Recognition of ribosomal protein eL18 by an antibody Fv

A glutamine projects from a helix of large ribosomal subunit protein eL18, the target, offering an amide that can both donate and accept hydrogen bonds. Acidic side chains lie nearby on loops and a strand. All structures described here are computed, and every change in binding is a prediction rather than a measurement.

Target sequence: MSKSNPRLSSLIADLKSAARQSGGNVWGDVADRLEKPRRTHAEVNLGRIERYAREDETVVVPGKVLGSGVLQKDVTVAAVDFSSSAETKIEQVGETVSLEQAVQNNPDGSNVRVIR

Starting antibody: VH: QVQLVQSGAEVKKPGASVKVSCKASGYIFTINLMHWVRQAPGQGLEWMGRISPNDGDTKYAPRLQDRVTMTRDTSTSTVYMELSSLRSEDTAVYYCARGAPRKRETRGRLNYWGQGTTVTVSS VL: DVVMTQSPLSLPVTLGQPASISCKSSQSLSPEDANRSLNWFQQRPGQSPRRLIYKVSIRASGVPDRFSGSGSGTDFTLKISRVEAEDVGVYYCMQGLDGRPTFGQGTRLEIK

Co-folded model of the target and the binder:
Amino acid sequence: MSKSNPRLSSLIADLKSAARQSGGNVWGDVADRLEKPRRTHAEVNLGRIERYAREDETVVVPGKVLGSGVLQKDVTVAAVDFSSSAETKIEQVGETVSLEQAVQNNPDGSNVRVIR
Amino acid sequence: QVQLVQSGAEVKKPGASVKVSCKASGYIFTINLMHWVRQAPGQGLEWMGRISPNDGDTKYAPRLQDRVTMTRDTSTSTVYMELSSLRSEDTAVYYCARGAPRKRETRGRLNYWGQGTTVTVSS
Amino acid sequence: DVVMTQSPLSLPVTLGQPASISCKSSQSLSPEDANRSLNWFQQRPGQSPRRLIYKVSIRASGVPDRFSGSGSGTDFTLKISRVEAEDVGVYYCMQGLDGRPTFGQGTRLEIK
Repeated sequence: MSKSNPRLSSLIADLKSAARQSGGNVWGDVADRLEKPRRTHAEVNLGRIERYAREDETVVVPGKVLGSGVLQKDVTVAAVDFSSSAETKIEQVGETVSLEQAVQNNPDGSNVRVIR
Repeated sequence: QVQLVQSGAEVKKPGASVKVSCKASGYIFTINLMHWVRQAPGQGLEWMGRISPNDGDTKYAPRLQDRVTMTRDTSTSTVYMELSSLRSEDTAVYYCARGAPRKRETRGRLNYWGQGTTVTVSS
Repeated sequence: DVVMTQSPLSLPVTLGQPASISCKSSQSLSPEDANRSLNWFQQRPGQSPRRLIYKVSIRASGVPDRFSGSGSGTDFTLKISRVEAEDVGVYYCMQGLDGRPTFGQGTRLEIK
């Protein structure tokens, strides 16, 4: 990993804070994954999200969401980054949010599914 | 970069008709419902109806169903709202707004809005 | 039709203070129906509406965390924890049951 990314460092701190203060173990888990080298971060296509997500869940990807495949389920997808095609396809049926906003919205981590 | 770009302002006399267009870009036009919502000066939002771009299916507000017609052109990714027998009370800003997919229409969604088209009906 | 009734209709607030807007539906919404259809919109002066909250309580992308939504049954609330100058505008609740969205009358928020 090159010199620390200020956004990523701040996000990891927020995730750890949510895990400590609100008991959202899922955010601690996501923080741990993002602390690893960037090459190990998730790169998840929509087809994988469609396969494993359930309607109305918040799907968390500890990394980037890519646009291959089809998503028909209404889910909120939170990630570090999205390809432009992924964002477009998700927003037709569901919602995209930044991972920063997802932890702010839901610090206890209820109804979250991590897909990696 | 979802965009909904509406046609320009219109001035009409009572009894005329107006047809407002809404051109969509940045997404697959046929997946999501398109809604029309109007707002009279100083007033709140009034839902007029929606159209499914895929098959042209429509649902209209009961107050307007006798006067409103919504159509679409999939080759240009454009929806149209026509309101006939205009009255001064129809003076409003008319918005298009992208809704949910038809199978989930109860979600409403309305997450992207056009810039609005002012229609003025005056004698 | 489901009627959405907002109160207050006019809400003068001192900058930096909290604001609260009530929305009551004419029929009780099951948790599933509210979770799917209950939304809040903001309309700043001269602009198109923008969505703030969906599924009763979830902030849309880019919406500051000072906005929050809550409620169930017939009673729903939008709160702003610390009003800022950019929050001036009209706020609407909306439900989408039967595929026929209906809006509240709007609550005009002003800085006094």

Numbering runs sequentially along each chain and follows no antibody scheme. Antibody residues are labelled heavy or light, and unlabelled residues belong to the target. In the starting model, heavy CDR1 meets the glutamine, Q92, while basic residues from both chains pair with E55, D56, D74 and E95. Each mutant is made from and compared with the parent sequence, meaning the best design so far.

Heavy P101L, in CDR3, sharply decreases predicted affinity, and the parent sequence stays. The proline rests against V93, whereas the mutant cannot be placed reliably on the target. Leucine is larger and frees a backbone that proline constrains, so either fit or loop shape may suffer.

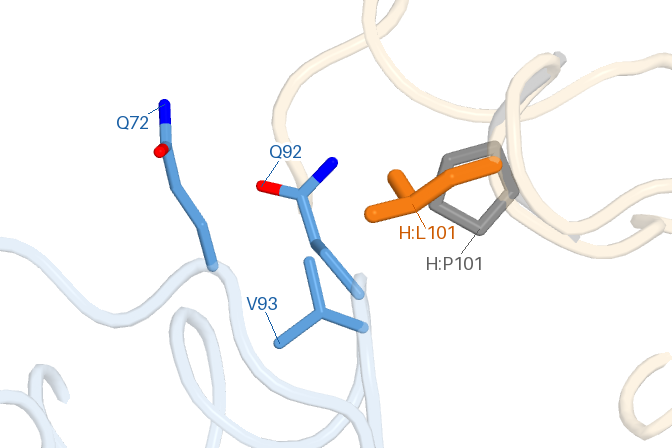
Heavy P101L is overlaid on the parent pose near Q72, Q92 and V93, with the old side chain gray, the new one orange and target residues blue. In every panel, a dashed line is a polar contact in that particular model; the text goes by what most predictions agree on, which may be fewer bonds.

Combining heavy R107S in CDR3 with light R36K in CDR1 and light K55R in CDR2 brings a large decrease in predicted affinity, and none is kept. All three original residues form salt bridges with D56, and heavy R107 also reaches E55 and D74. The mutant has no dependable pose. Losing a positive charge beside these carboxylates is a plausible cause, but the mutations cannot be judged separately.

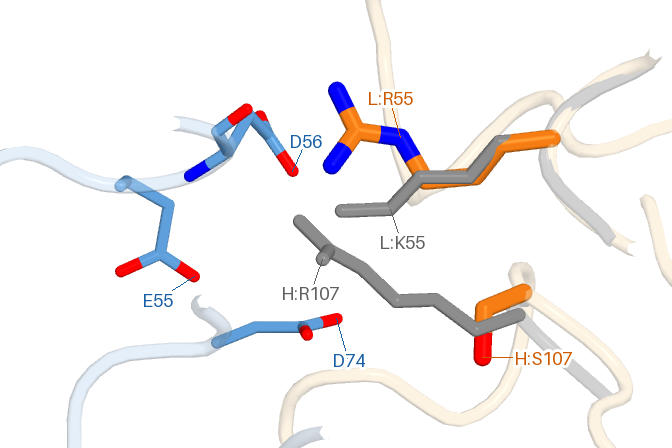
Heavy R107S and light K55R are overlaid on the parent pose beside E55, D56 and D74.

With heavy R104H, in CDR3, predicted affinity increases, and the mutant becomes the parent sequence. Arginine makes a salt bridge with E55 and a hydrogen bond to the Q72 backbone. Histidine exchanges these for a hydrogen bond to E55 and still lies against D74, while heavy P101 gains contact with Q92. The compact ring may let the loop settle more comfortably while still offering E55 a polar partner.

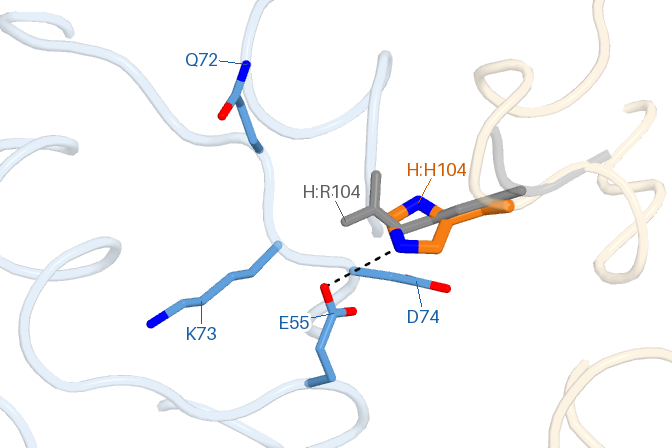
Heavy R104H is shown with E55, Q72, K73 and D74.

Heavy G26Y, in CDR1, leaves predicted affinity essentially unchanged and is not adopted. Glycine only grazes T88, and tyrosine does no more, so the added ring appears to find nothing useful at this edge of the site.

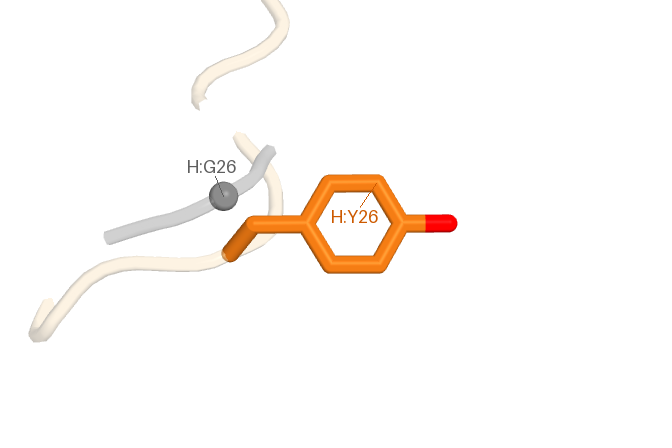
Heavy G26Y is shown with no target residue near enough to draw.

Predicted affinity decreases greatly with heavy N32L, also in CDR1, and the mutation is dropped. Asparagine sits against Q92 and hydrogen bonds to both its side chain and its backbone. The mutant yields no trustworthy complex. Leucine is similar in size but has no polar group, which suggests that this position depends on the amide's hydrogen bonds.

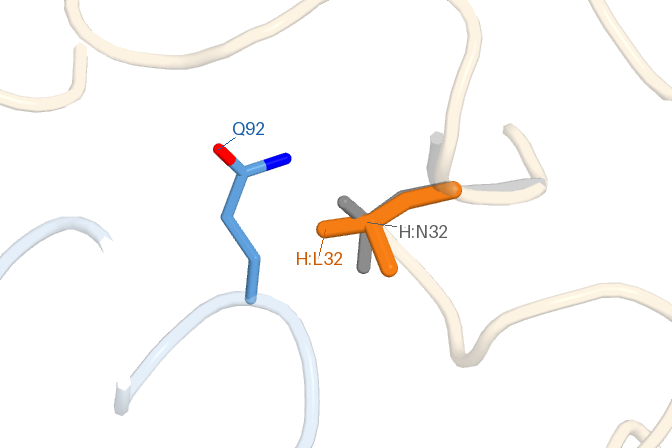
Heavy N32L is overlaid on the parent pose next to Q92.

Heavy R107K decreases predicted affinity, so arginine remains. Lysine preserves the salt bridges to D56 and D74 and the packing against D74. Nearby, however, light R36 loses its bridge to D56, and heavy H104 shifts its hydrogen bond from E55 to the Q72 backbone. Charge alone seems insufficient, and arginine's broad guanidinium group may help to organize the surrounding network.

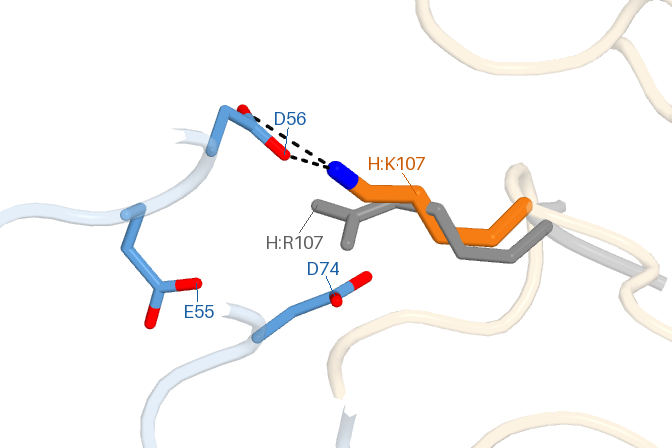
Heavy R107K is shown with E55, D56 and D74.

Light I58N, in CDR2, increases predicted affinity and enters the parent sequence. Isoleucine brushes N105, while asparagine makes no persistent target contact. The contacts do not explain the gain, although a polar side chain may better suit the rim of the interface.

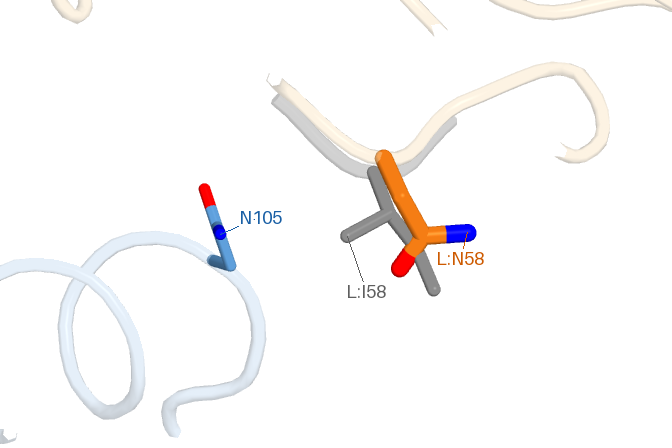
Light I58N is shown near N105.

A large decrease in predicted affinity follows heavy K103R, H104R and R107S together, and this CDR3 mutant is set aside. Heavy R103 keeps the lysine's hydrogen bond to the Q72 backbone but loses its packing there. Heavy R104 now bridges E55, D56 and D74, while heavy S107 makes no lasting contact. The pose shifts, light K55 loses D56 and D74, and light Y54 loses its hydrogen bond to T76. An arginine elsewhere in the loop apparently cannot stand in for heavy R107, though no single mutation is isolated.

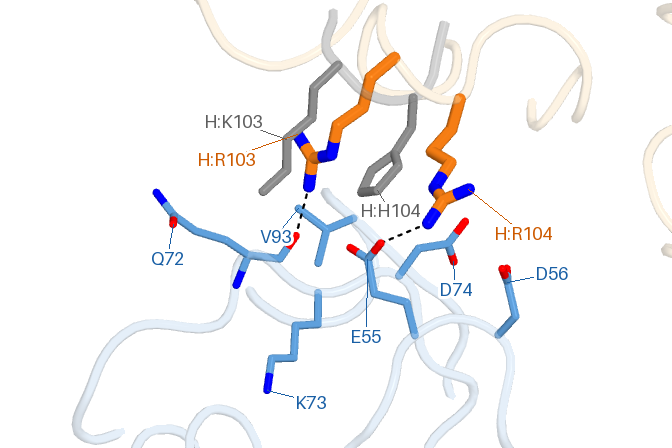
Heavy H104R and K103R are shown with E55, D56, Q72, K73, D74 and V93.

Heavy P101L, made in the current parent sequence, again decreases predicted affinity steeply and is discarded. Leucine retains contact with V93 but gives up Q92. Heavy K103 leaves Q72 for a salt bridge with E55, and light Y54 loses its bond to T76. Light R51 gains a bridge to E91 and light R59 comes to rest on Q101, yet these do not compensate. Such scattered changes suggest that proline holds the loop in a shape on which the wider interface relies.

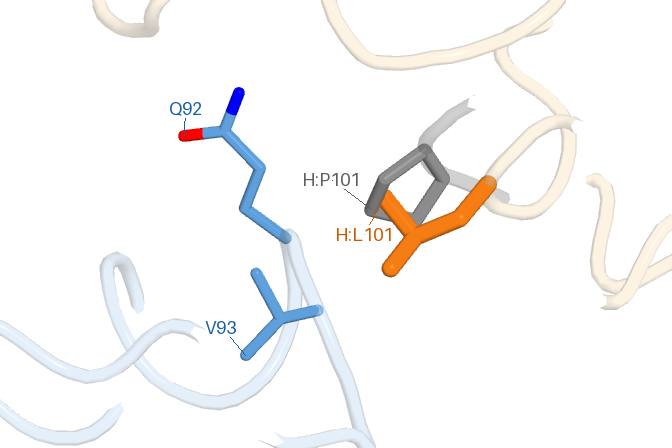
Heavy P101L is shown with Q92 and V93.

When heavy I28T in CDR1, heavy R102K in CDR3 and light N35K in CDR1 are made together, predicted affinity increases, and all three are carried forward. Heavy T28 hydrogen bonds to Q92 through its own backbone, just as isoleucine does. The other two positions have no stable contact before or after. The contacts leave the gain unexplained, and no one mutation can take the credit.

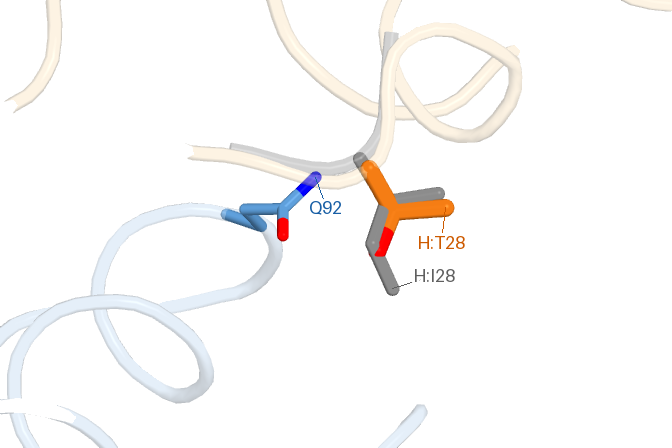
Heavy I28T is shown beside Q92.

Heavy K103R and R109S in CDR3, joined by light S61G in CDR2, greatly decrease predicted affinity, leaving the parent sequence in place. Heavy K103 only skims E55 and Q72, as light S61 does T96 and Q101. Heavy R109, in contrast, lies against G94, hydrogen bonds to its backbone and pairs with E95. Removing that arginine is the likeliest cause, but the mutant has no reliable pose and the other mutations may contribute.

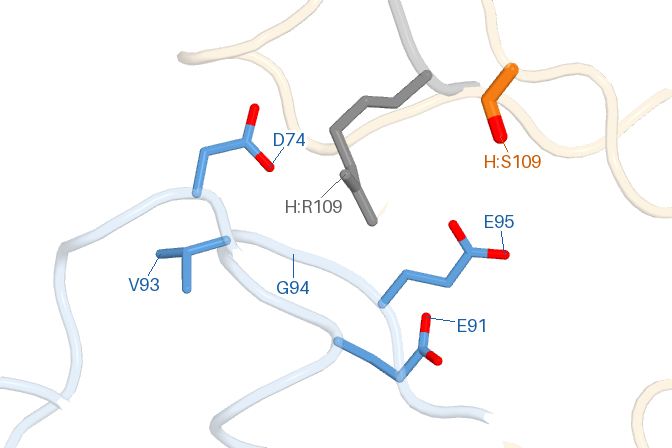
Heavy R109S is overlaid on the parent pose among D74, E91, V93, G94 and E95.

For heavy N32H, the decrease in predicted affinity is large, and asparagine is retained. No convincing bound arrangement emerges to replace the hydrogen bonds with Q92. Histidine can form such bonds but fares poorly, as leucine does, so the amide's size and geometry probably matter along with its polarity.

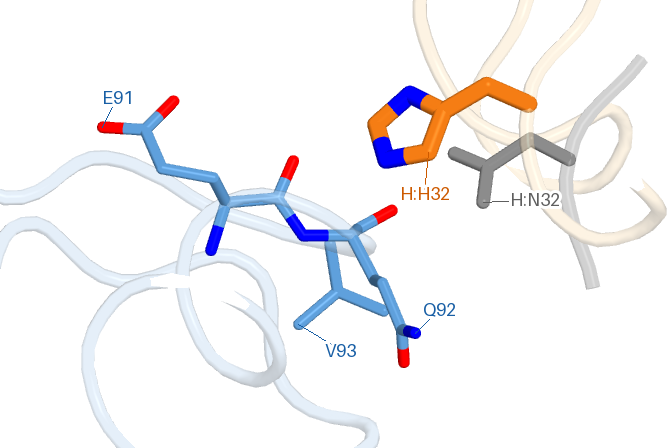
Heavy N32H is overlaid on the parent pose near E91, Q92 and V93.

Heavy R98N, at the base of CDR3, decreases predicted affinity and is not kept. Arginine hydrogen bonds to the E91 backbone and leans on Q92. Asparagine maintains neither contact, presumably because it is too short to reach the helix.

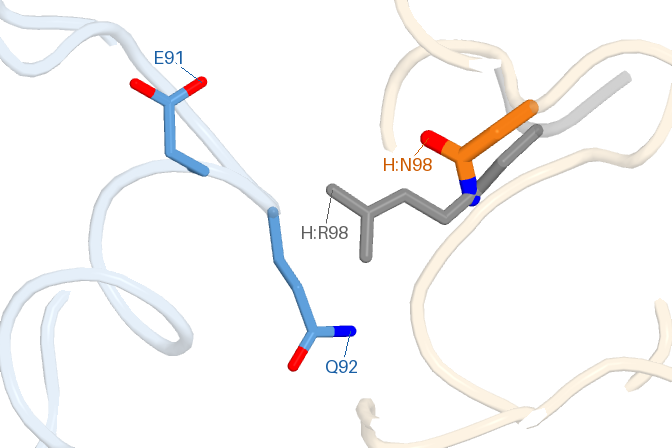
Heavy R98N is shown with E91 and Q92.

Predicted affinity decreases sharply with light K55D, in CDR2, and the parent sequence stands. Lysine bridges D56 and D74, whereas aspartate merely grazes T76. Hydrogen bonds also disappear between light Y54 and T76, light R59 and N105, and the light A60 backbone and Q101. Repulsion from the acidic loops probably displaces this stretch of the light chain.

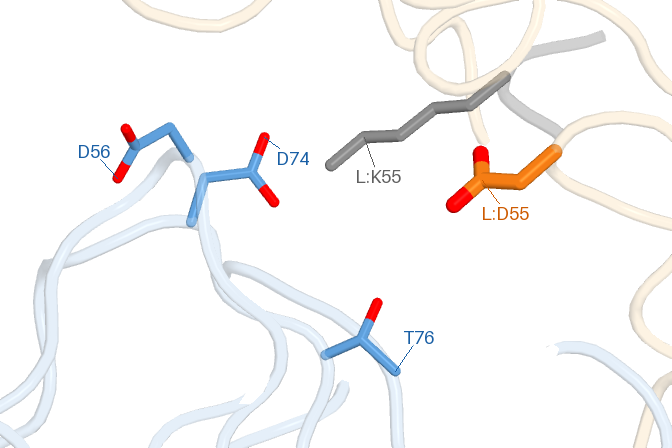
Light K55D is shown with D56, D74 and T76.

The best design carries heavy I28T, R102K and R104H with light N35K and I58N. Its predicted affinity is far higher than that of the starting antibody, and its interface is modelled with confidence.

Final sequence: VH: QVQLVQSGAEVKKPGASVKVSCKASGYTFTINLMHWVRQAPGQGLEWMGRISPNDGDTKYAPRLQDRVTMTRDTSTSTVYMELSSLRSEDTAVYYCARGAPKKHETRGRLNYWGQGTTVTVSS VL: DVVMTQSPLSLPVTLGQPASISCKSSQSLSPEDAKRSLNWFQQRPGQSPRRLIYKVSNRASGVPDRFSGSGSGTDFTLKISRVEAEDVGVYYCMQGLDGRPTFGQGTRLEIK

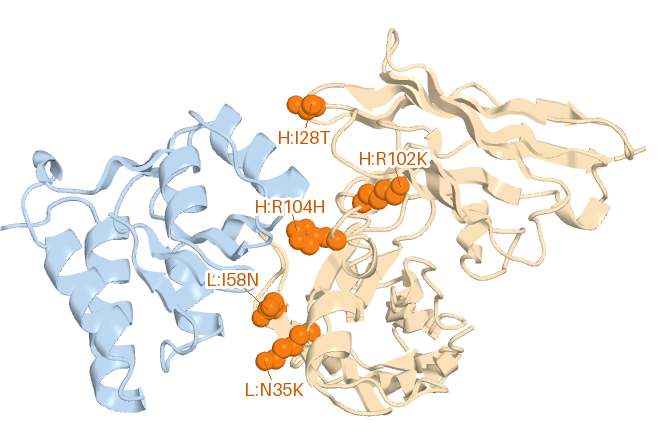
The final complex is shown with the target pale blue, the antibody pale orange and the side chains that differ from the start as orange spheres.

The predictions favor a binder that fits closely around Q92 and presents positive charge to the neighboring acids. At the helix, this means an asparagine amide at heavy 32, a long arginine at heavy 98 and a rigid proline at heavy 101. For D56 and D74, they favor arginine at heavy 107 and lysine at light 55, with histidine preferred over arginine at heavy 104 beside E55. Heavy R109 at E95 and light R36 at D56 also appear worth keeping, although the evidence comes from combined mutations. Positions whose side chains make little contact, such as heavy 26 and light 58, leave room for variation. The changes to avoid are replacing the amide that meets Q92, exchanging the proline for a bulkier residue, shortening the anchoring arginines and placing negative charge against the acidic loops.